# Designing a minibinder against NADH-quinone oxidoreductase subunit E

This site on NADH-quinone oxidoreductase subunit E, from Candidatus Hakubella thermalkaliphila, poses a problem of mixed chemistry. Aliphatic and aromatic side chains lie among glycines, small polar residues and an arginine. A binder must cover the greasy parts while leaving the polar groups either water or a partner.

Target sequence: MSSTRQGKRGQLIPILQQIQGRFGYLPKEEMVKVAELCGVTESTVFGVASFYALFRFTPIGKTRVMVCRGTACHVRGARQIMEATEKELGIKEGQTTPDLEYTLESVACIGCCALGPCIMTIETTEGQVTSTVHGRLNSGKVTEIFARGRE

Starting binder, 69 residues: SEYLRRLNREMRQYQRNGRAFMEVLRDMLEDNRGDRAEARSIMRMMRVARRRYEATMRDRMEVRRELLQ

Computed backbone of the complex, before any changes:
């Protein structure tokens, strides 16, 4: 499949993944550009993206809050950290705050098990990605992380 | 009825989207023939997608059957 059109189509999913990694979702404008770049219709881009439920079509919160649920973090109280975070943000795991500031998720491992329990925050601003790991948490420290962000 | 017509339309669209998705994955796999790690990742994605497709169609066919009663 080295033809010009077919080779470009094989780039569709990787490009969509890059866009979502950058923006947190698939903006309509970007999907239009991808259709042109890959030589497929806009309907095909949307159909492919919507088929596999990993792609988002609406903005997620500016800050992704990921609570580690790896085995070490679980033993050290990741459930209590998730509960404290849900209370602090006023949302449940998998949801986004109404003001679009935060999206709350759990992840299997963020690579900081020795610092558990931990949260990683990922803020995306104008295409720039800034990540921070907050380790050795308790519910009081969770409150401190998010109290400043709501001022 | 109206719900049955809508369900059938949604199922057909889901099938079309699934076929397009798998065609893209096959092109992706071909583009990466020389990269064993990437090819394995793509094949994993194909397996997950196929499993989810089958489960989704099964669920929707069950709903369709209930609507025909």
């Amino acid at each position: 499949m080295s033809s010009t059109r077919q080779g470009k189509r094989g780039q569709l999913i990787p490009i969509l993944q890059q866009i979502q990694g950058r923006f947190g979702y698939l903006p309509k404008e970007e999907m239009v550009k991808v259709a042109e770049l890959c030589g497929v219709t806009e309907s095909t881009v949307f159909g492919v993206a919507s088929f596999y439920a990993l792609f988002r079509f609406t903005p997620i919160g500016k800050t992704r809050v990921m609570v580690c649920r790896g085995t070490a973090c679980h033993v050290r109280g990741a459930r209590q950290i998730m509960e404290a975070t849900e209370k602090e943000l006023g949302i449940k795991e998998g949801q986004t705050t109404p003001d679009l500031e935060y999206t709350l998720e759990s992840v299997a491992c963020i690579g900081c098990c020795a610092l558990g329990p931990c949260i990683m925050t990922i803020e995306t601003t104008e295409g720039q990605v800034t990540s921070t790991v907050h380790g050795r948490l308790n519910s009081g420290k969770v409150t401190e992380i998010f109290a400043r962000g709501r001022e | 009825s109206e719900y049955l017509r809508r369900l059938n339309r949604e199922m057909r669209q889901y099938q079309r989207n699934g076929r397009a998705f798998m065609e893209v994955l096959r092109d992706m796999l071909e583009d990466n023939r020389g990269d064993r790690a990437e090819a394995r990742s793509i094949m994993r994605m194909m397996r997950v997608a196929r499993r989810r497709y089958e489960a989704t169609m099964r669920d929707r066919m069950e709903v369709r059957r209930e609507l025909l009663q």

The binder's first helix runs from the target's Phe51 past Ile13 to Arg9, while its second helix meets the target's Phe51 and Tyr52. None of these binders has been made or assayed, so every structure and binding effect here is computed. Each design is compared with the baseline, the best design up to that point, and all changes are in the binder.

## The outer surface

The first design changes leucine 7 to lysine in the first helix and leucine 67 to glutamate in the second. Neither leucine has a steady contact with the target. Predicted affinity is higher, and both changes enter the baseline. The new residues also stay clear of the target, so contacts do not explain the gain, though charged side chains may suit solvent-facing positions better.

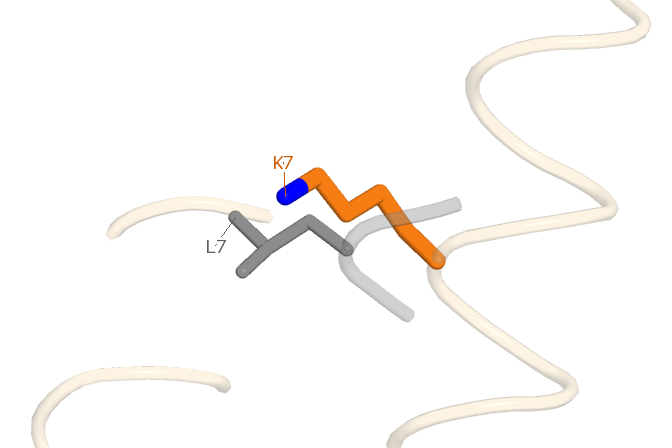
Leucine 7 to lysine, with no target residue near enough to draw; close-ups show the old side chain in gray, the new one in orange and target residues in blue. Here and below, any dashes link polar atoms that lie close in one sampled model; the text follows the consensus of the predictions, so the two can differ.

## Along the first helix

Glutamate 23 to proline is paired with methionine 28 to leucine. Glu23 forms a salt bridge with the target's Arg9, and Met28 rests on its Gly10, Ile13 and Pro14. The design is predicted to bind far worse, and no reliable placement emerges. Proline is the likelier cause, since it removes the charge and lacks the amide hydrogen a helix needs, but the leucine may contribute.

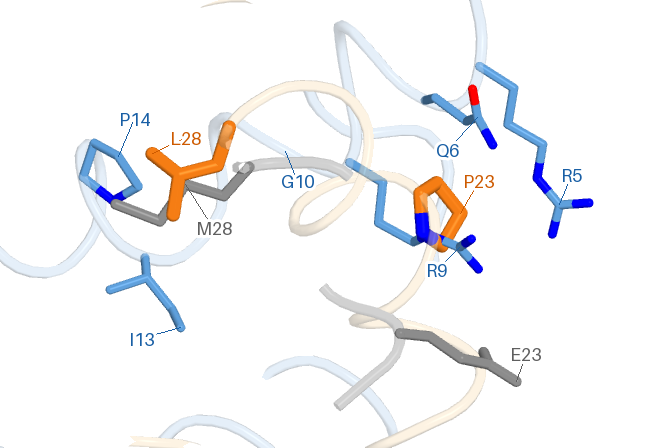
Glutamate 23 to proline and methionine 28 to leucine, overlaid on the earlier pose by target Arg9, Gly10, Ile13 and Pro14.

Next come tyrosine 14 to alanine and glutamate 30 to phenylalanine. Tyr14 lies against the target's Phe51, while Glu30 has no lasting partner on the target. The modelled interaction gets weaker. Ala14 only grazes Phe51, the binder's Arg52 replaces its Tyr53 against that ring, and Phe30 finds no contact. Lost aromatic packing and a newly exposed greasy ring could each be responsible.

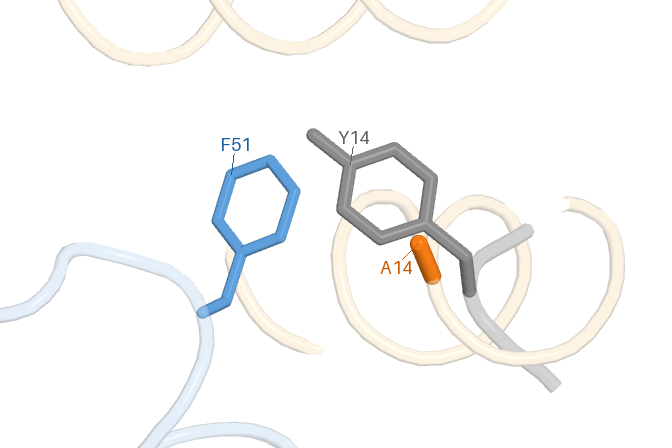
Tyrosine 14 to alanine beside target Phe51.

Another design changes glutamate 23 to asparagine and valine 24 to isoleucine. Glu23 pairs with the target's Arg9, and Val24 sits among its Arg9, Leu12, Ile13 and Val48. This combination underperforms in silico. The shorter, neutral Asn23 hardly reaches Arg9, and Ile24 keeps the valine's neighbours except Val48. The missing salt bridge probably matters, and the extra carbon brings no new partner.

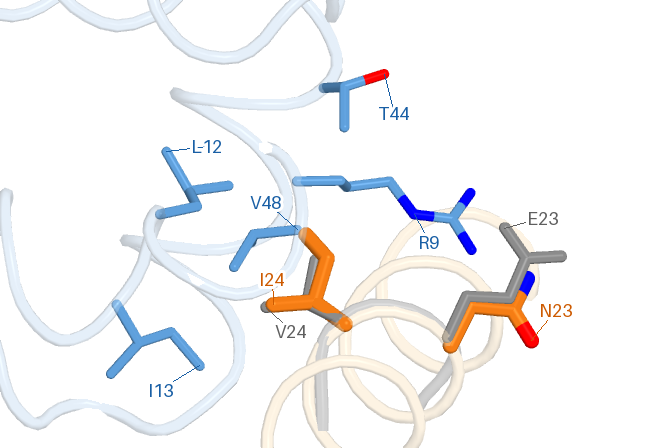
Glutamate 23 to asparagine and valine 24 to isoleucine, with target Arg9, Leu12, Ile13 and Val48.

Valine 24 to leucine alters the same spot, this time alongside aspartate 27 to serine. Asp27 both leans on the target's Arg9 and forms a salt bridge with it. Predicted affinity is much lower, and the binding geometry becomes uncertain. Serine cannot replace the charge, and leucine may reach too far where the helix passes close to the target.

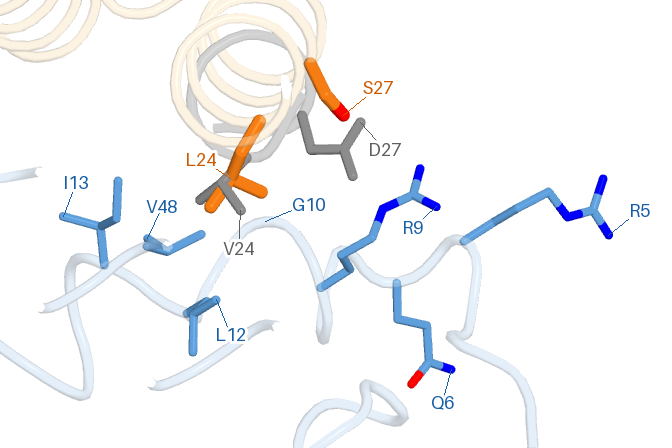
Valine 24 to leucine and aspartate 27 to serine near target Arg9, Leu12, Ile13 and Val48.

Asparagine 17 to serine comes with aspartate 27 to leucine. Asn17 covers the target's Gly47 and Phe51, and Asp27 holds its Arg9. The result is expected to be a far weaker binder, with no dependable model of the complex. Serine may be too short to fill the space over the glycine, while leucine offers the arginine no countercharge.

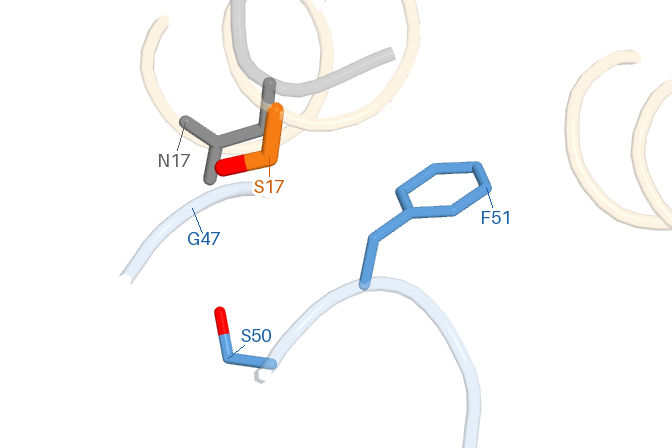
Asparagine 17 to serine beside target Gly47, Ser50 and Phe51.

The following design takes alanine 20 to glycine and aspartate 27 to tyrosine. Ala20 just brushes the target's Thr44 and Val48, and Asp27 is again the partner of its Arg9. The modelled interaction gets much weaker, and the binder's position is unresolved. Glycine tends to loosen a helix, and a bulky neutral ring is probably a poor substitute for the carboxylate.

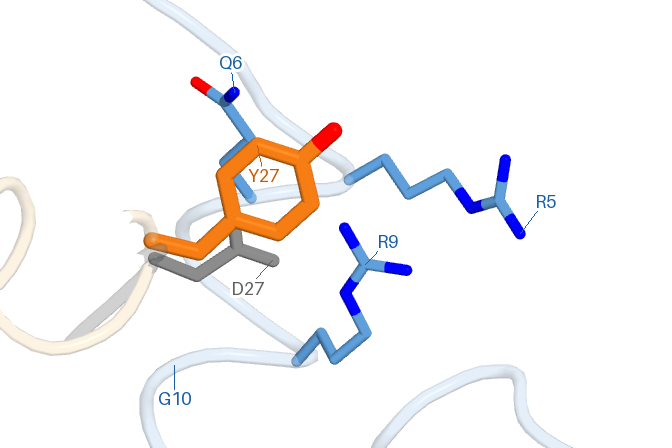
Aspartate 27 to tyrosine, superimposed on the earlier pose with target Arg5, Gln6, Arg9 and Gly10.

Tyrosine 14 to phenylalanine and valine 24 to phenylalanine are tried together. Tyr14 touches the target's Phe51, and Val24 faces the patch around its Leu12 and Ile13. The design is predicted to bind far worse and cannot be placed with confidence. Position 14 loses only a hydroxyl, so crowding by the ring at 24 is the more plausible explanation.

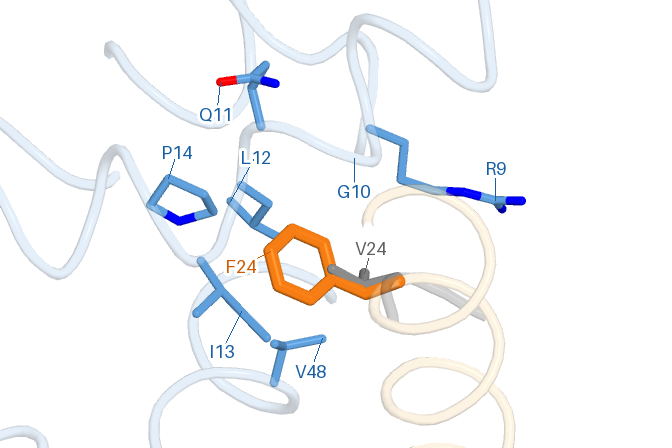
Valine 24 to phenylalanine, laid over the earlier pose among target Arg9, Leu12, Ile13 and Val48.

Valine 24 to alanine is then combined with methionine 28 to glutamine. Both original residues touch the target's Ile13, with Val24 also reaching Arg9, Leu12 and Val48, and Met28 reaching Gly10 and Pro14. This design outperforms the baseline in silico and replaces it. Ala24 keeps only Ile13, Gln28 lies on Gly10 and Pro14, and the binder's Asn17 gains a hydrogen bond to the target's Ser50. A smaller residue at 24 may let the helix seat more comfortably, though the glutamine could share the credit.

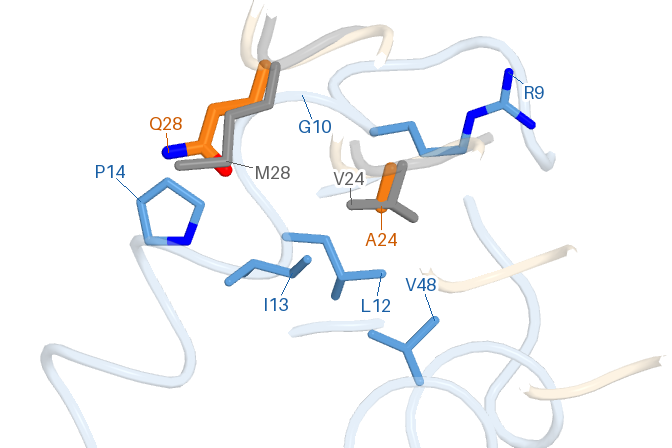
Valine 24 to alanine and methionine 28 to glutamine, with target Gly10, Ile13 and Pro14.

## The hydrophobic centre and its borders

The next changes are phenylalanine 21 to threonine and aspartate 27 to glutamate. Phe21 nestles among the target's Ile13, Val48, Phe51 and Tyr52, while Asp27 pairs with its Arg9. Predicted affinity is lower. Thr21 retains only Phe51, and the bond from binder Asn17 to target Ser50 disappears. Glu27 preserves the salt bridge and adds a hydrogen bond to the backbone of target Gly10, so the vacated centre is the likelier problem.

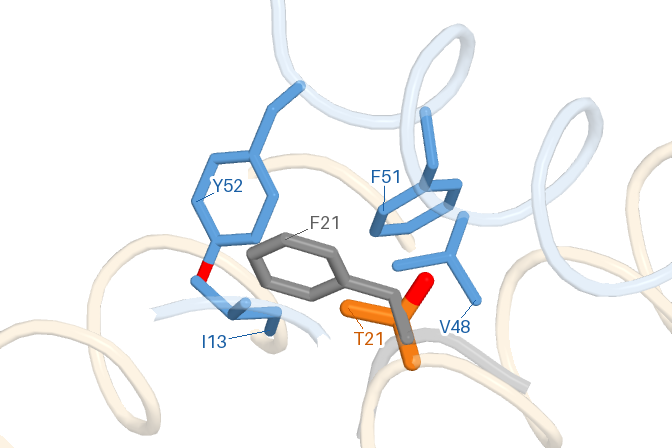
Phenylalanine 21 to threonine among target Ile13, Val48, Phe51 and Tyr52.

Phenylalanine 21 to leucine alters that central contact together with alanine 49 to glycine, in the second helix. Ala49 only skims the target's Phe51. The design underperforms badly in silico, leaving no trustworthy pose. Leucine is hydrophobic but lacks the ring's flat face, and glycine may destabilize the neighbouring helix.

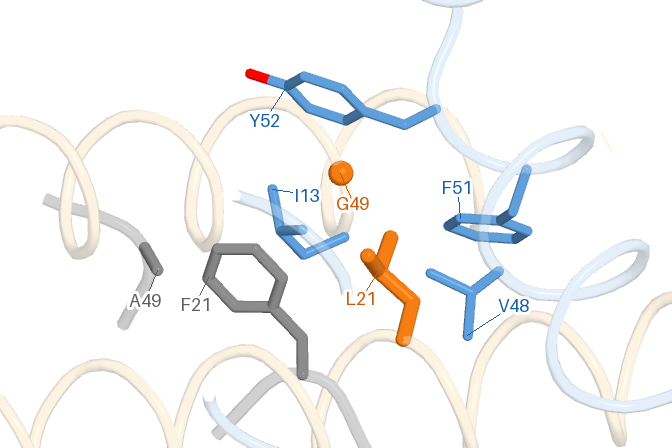
Phenylalanine 21 to leucine and alanine 49 to glycine, with target Ile13, Val48, Phe51 and Tyr52.

Alanine 24 to glutamine accompanies arginine 52 to methionine. Ala24 rests on the target's Ile13, and in the baseline the binder's Arg52 hydrogen-bonds to the backbone of target Phe51. The design is expected to be a much weaker binder. It shifts position, with Gln24 on the target's Leu12 and Ile13 and Met52 on its Ala53 and Ala108. Binder Arg58 and Glu62 reach target His74, but Glu23 loses its salt bridge to target Arg9 and Asp27 its packing there. Added bulk at 24 and the lost hydrogen-bond donor at 52 could both dislodge the binder.

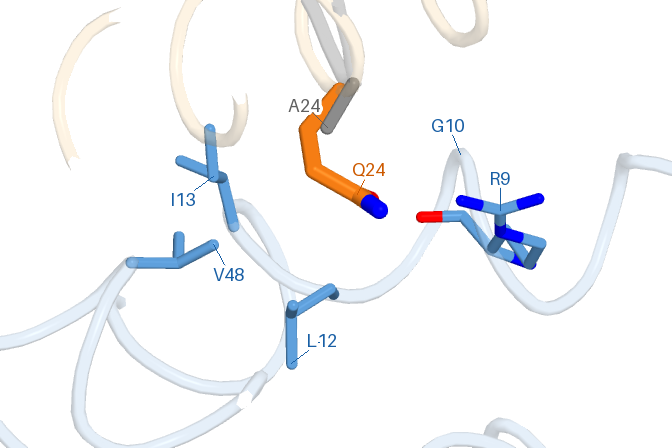
Alanine 24 to glutamine near target Arg9, Leu12 and Ile13, with the old binder laid onto the new pose.

Glutamate 23 to arginine and alanine 49 to valine come next. Glu23 is salt-bridged to the target's Arg9, and Ala49 is at the fringe of its Phe51. The modelled interaction gets far weaker. Arg23 holds no steady contact, and the bond from binder Asn17 to target Ser50 is lost, although Val49 now meets target Phe51 and Ala24 meets target Val48. Putting a positive charge near Arg9 probably costs more than this packing returns.

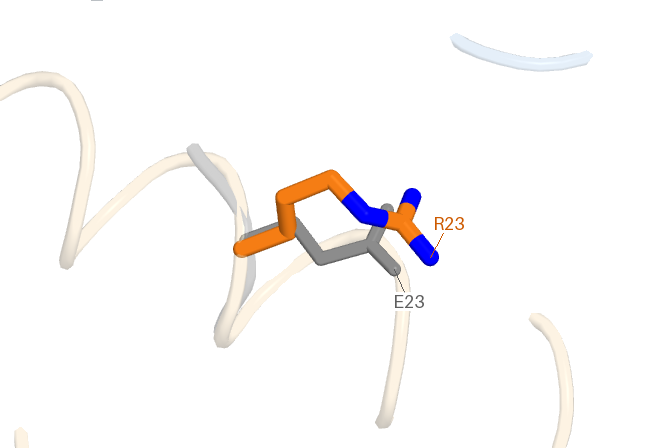
Glutamate 23 to arginine, with the old binder laid onto the new pose and no target residue near enough to draw.

Alanine 20 to leucine is joined by alanine 49 to glutamate. Both alanines make only glancing contact, Ala20 with the target's Thr44 and Val48 and Ala49 with its Phe51. The design is predicted to bind better and becomes the baseline. Leu20 settles on target Thr44 and Glu49 lies against target Tyr52. Binder Arg16 gains a hydrogen bond to target Ser43, while Asn17 loses its bond to target Ser50. The longer side chains seem to fill spare room at the borders, but their separate contributions are unknown.

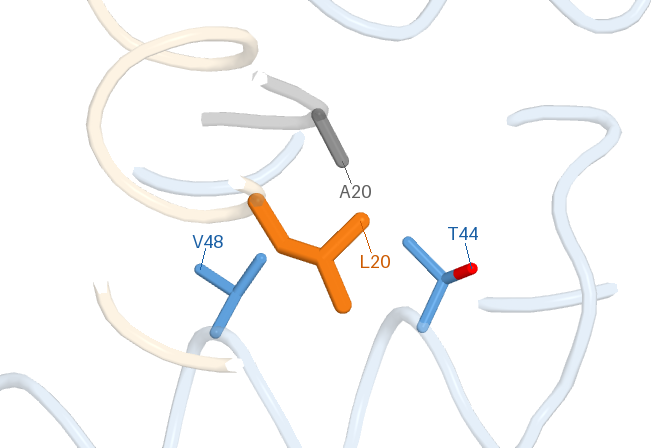
Alanine 20 to leucine beside target Thr44 and Val48.

## Across both helices

A further design changes arginine 16 to glutamine and tyrosine 53 to arginine. Arg16 supplies the bond to the target's Ser43, and Tyr53 lies on its Phe51. Predicted affinity is far lower. Neither replacement keeps a steady contact, and the binder moves. Its Met45 and Glu49 leave target Tyr52, and its Arg52 releases the target backbone. New contacts with the target's Ser50, Gln11 and Tyr52 apparently cannot make up for losing support from both helices.

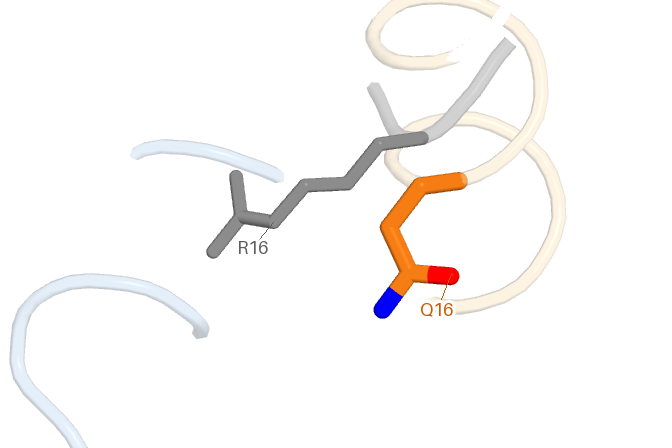
Arginine 16 to glutamine, shown with the old binder on the new pose and no target residue within drawing range.

Alanine 24 to proline is tried with aspartate 27 to tyrosine. These positions meet the target's Ile13 and Arg9, respectively. The pair underperforms severely in silico, and no convincing complex forms in the model. Although compact, proline probably distorts the helix at a point of close approach, and tyrosine again removes a salt bridge.

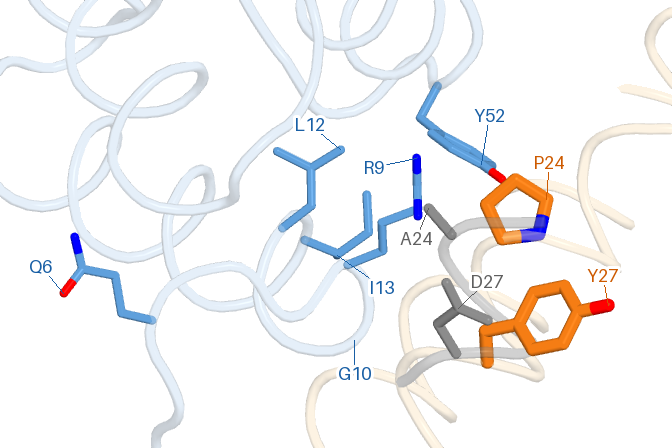
Alanine 24 to proline and aspartate 27 to tyrosine near target Arg9, Gly10, Leu12 and Ile13.

Phenylalanine 21 to leucine now appears with leucine 25 to isoleucine. Both original residues cover the target's Ile13, and Phe21 also spans its Val48, Phe51 and Tyr52. The design is predicted to bind much worse. Leu21 keeps only the aromatic partners, and Ile25 scarcely reaches Ile13. Binder Ala24 picks up target Val48, and Asp31 replaces Gln28 on target Gly10. Poorer coverage of Ile13 is a likely cause.

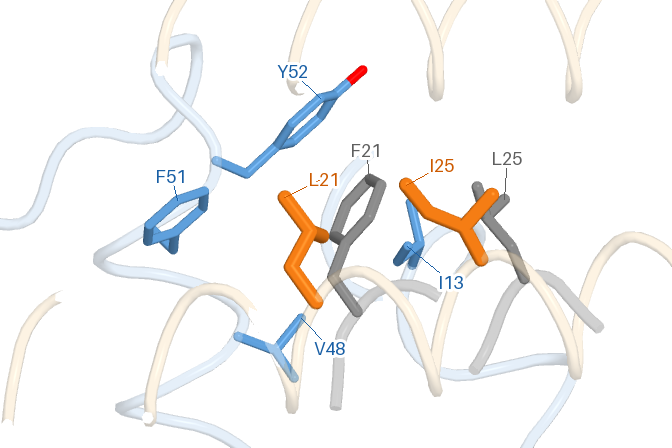
Phenylalanine 21 to leucine and leucine 25 to isoleucine, with target Ile13, Val48, Phe51 and Tyr52.

Glutamine 28 to tryptophan is paired with arginine 52 to asparagine. Gln28 covers the target's Gly10 and Pro14, and Arg52 bonds to the backbone of its Phe51. The modelled interaction gets much weaker. In a shifted pose, Trp28 lies on target Ile13 and Pro14, while Asn52 has no steady partner. The binder gains contacts with target Gly10, Gln17 and Val48, but loses its bond to Ser43 and the packing of Met45 and Glu49 on Tyr52. Tryptophan may be too large here, and asparagine too short.

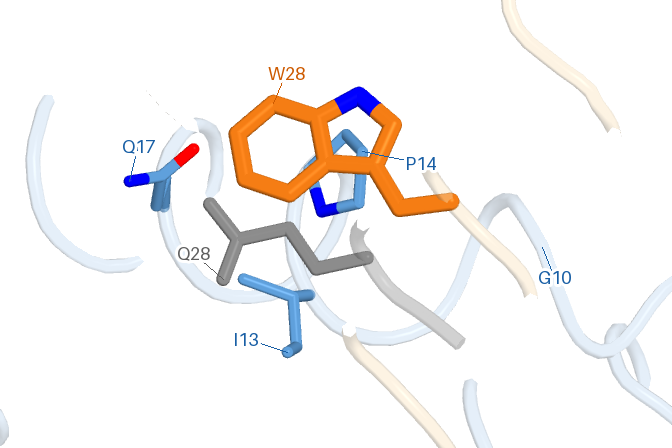
Glutamine 28 to tryptophan by target Gly10, Ile13, Pro14 and Gln17, with the old binder laid onto the new pose.

Phenylalanine 21 to leucine is also combined with tyrosine 53 to phenylalanine. Phe21 fills the hydrophobic centre, and both original rings touch the target's Phe51. This design is expected to be a far weaker binder. Leu21 holds target Ile13 and Phe51 but misses Val48 and Tyr52. Phe53 stays on target Phe51, and Asn17 regains its bond to target Ser50. Since all the Leu21 designs fare poorly, the missing ring is the leading suspect, though size alone cannot explain why the Thr21 design suffers less.

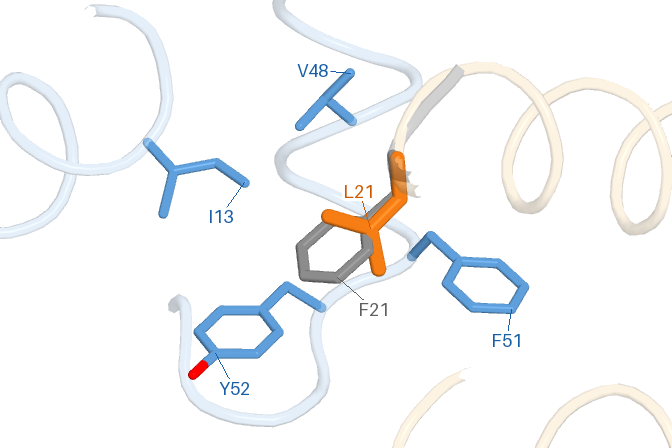
Phenylalanine 21 to leucine amid target Ile13, Val48, Phe51 and Tyr52.

## What the target wants from a binder

The best design carries Lys7, Leu20, Ala24, Gln28, Glu49 and Glu67. It is predicted to bind far better than the starting binder, and its interface is modelled with confidence.

Final sequence: SEYLRRKNREMRQYQRNGRLFMEALRDQLEDNRGDRAEARSIMRMMRVERRRYEATMRDRMEVRREELQ

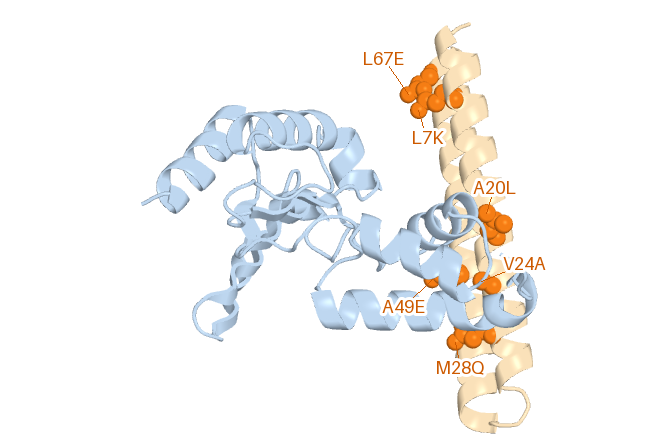
The final complex, with the target in pale blue, the binder in pale orange and side chains that differ from the start as orange spheres.

Changes always come in pairs here, so preferences at single positions are inferences. At the centre, the predictions favor phenylalanine at binder position 21, spanning the target's Ile13, Val48, Phe51 and Tyr52, with the binder's Leu25 and a small Ala24 helping to cover Ile13. They also favor negative charges at binder positions 23 and 27, facing the target's Arg9. Glutamate preserves the salt bridge at 27, but aspartate has the stronger support.

Around the target's Phe51, the favored arrangement keeps binder Tyr14, Asn17 and Tyr53 against the ring and Arg52 bonded to the backbone. At the borders, medium to long side chains fit: binder Leu20 on target Thr44, Gln28 on Gly10 and Pro14, Met45 and Glu49 on Tyr52, and Arg16 reaching Ser43. Away from the interface, the charged pair at 7 and 67 is preferred to leucines.

The predictions argue against proline or glycine at the helical positions tried, anything larger than alanine at 24, tryptophan at 28, removing the ring at 21, and neutral or positive replacements for the acids facing the target's Arg9. New contacts elsewhere do not make up for those losses in these models.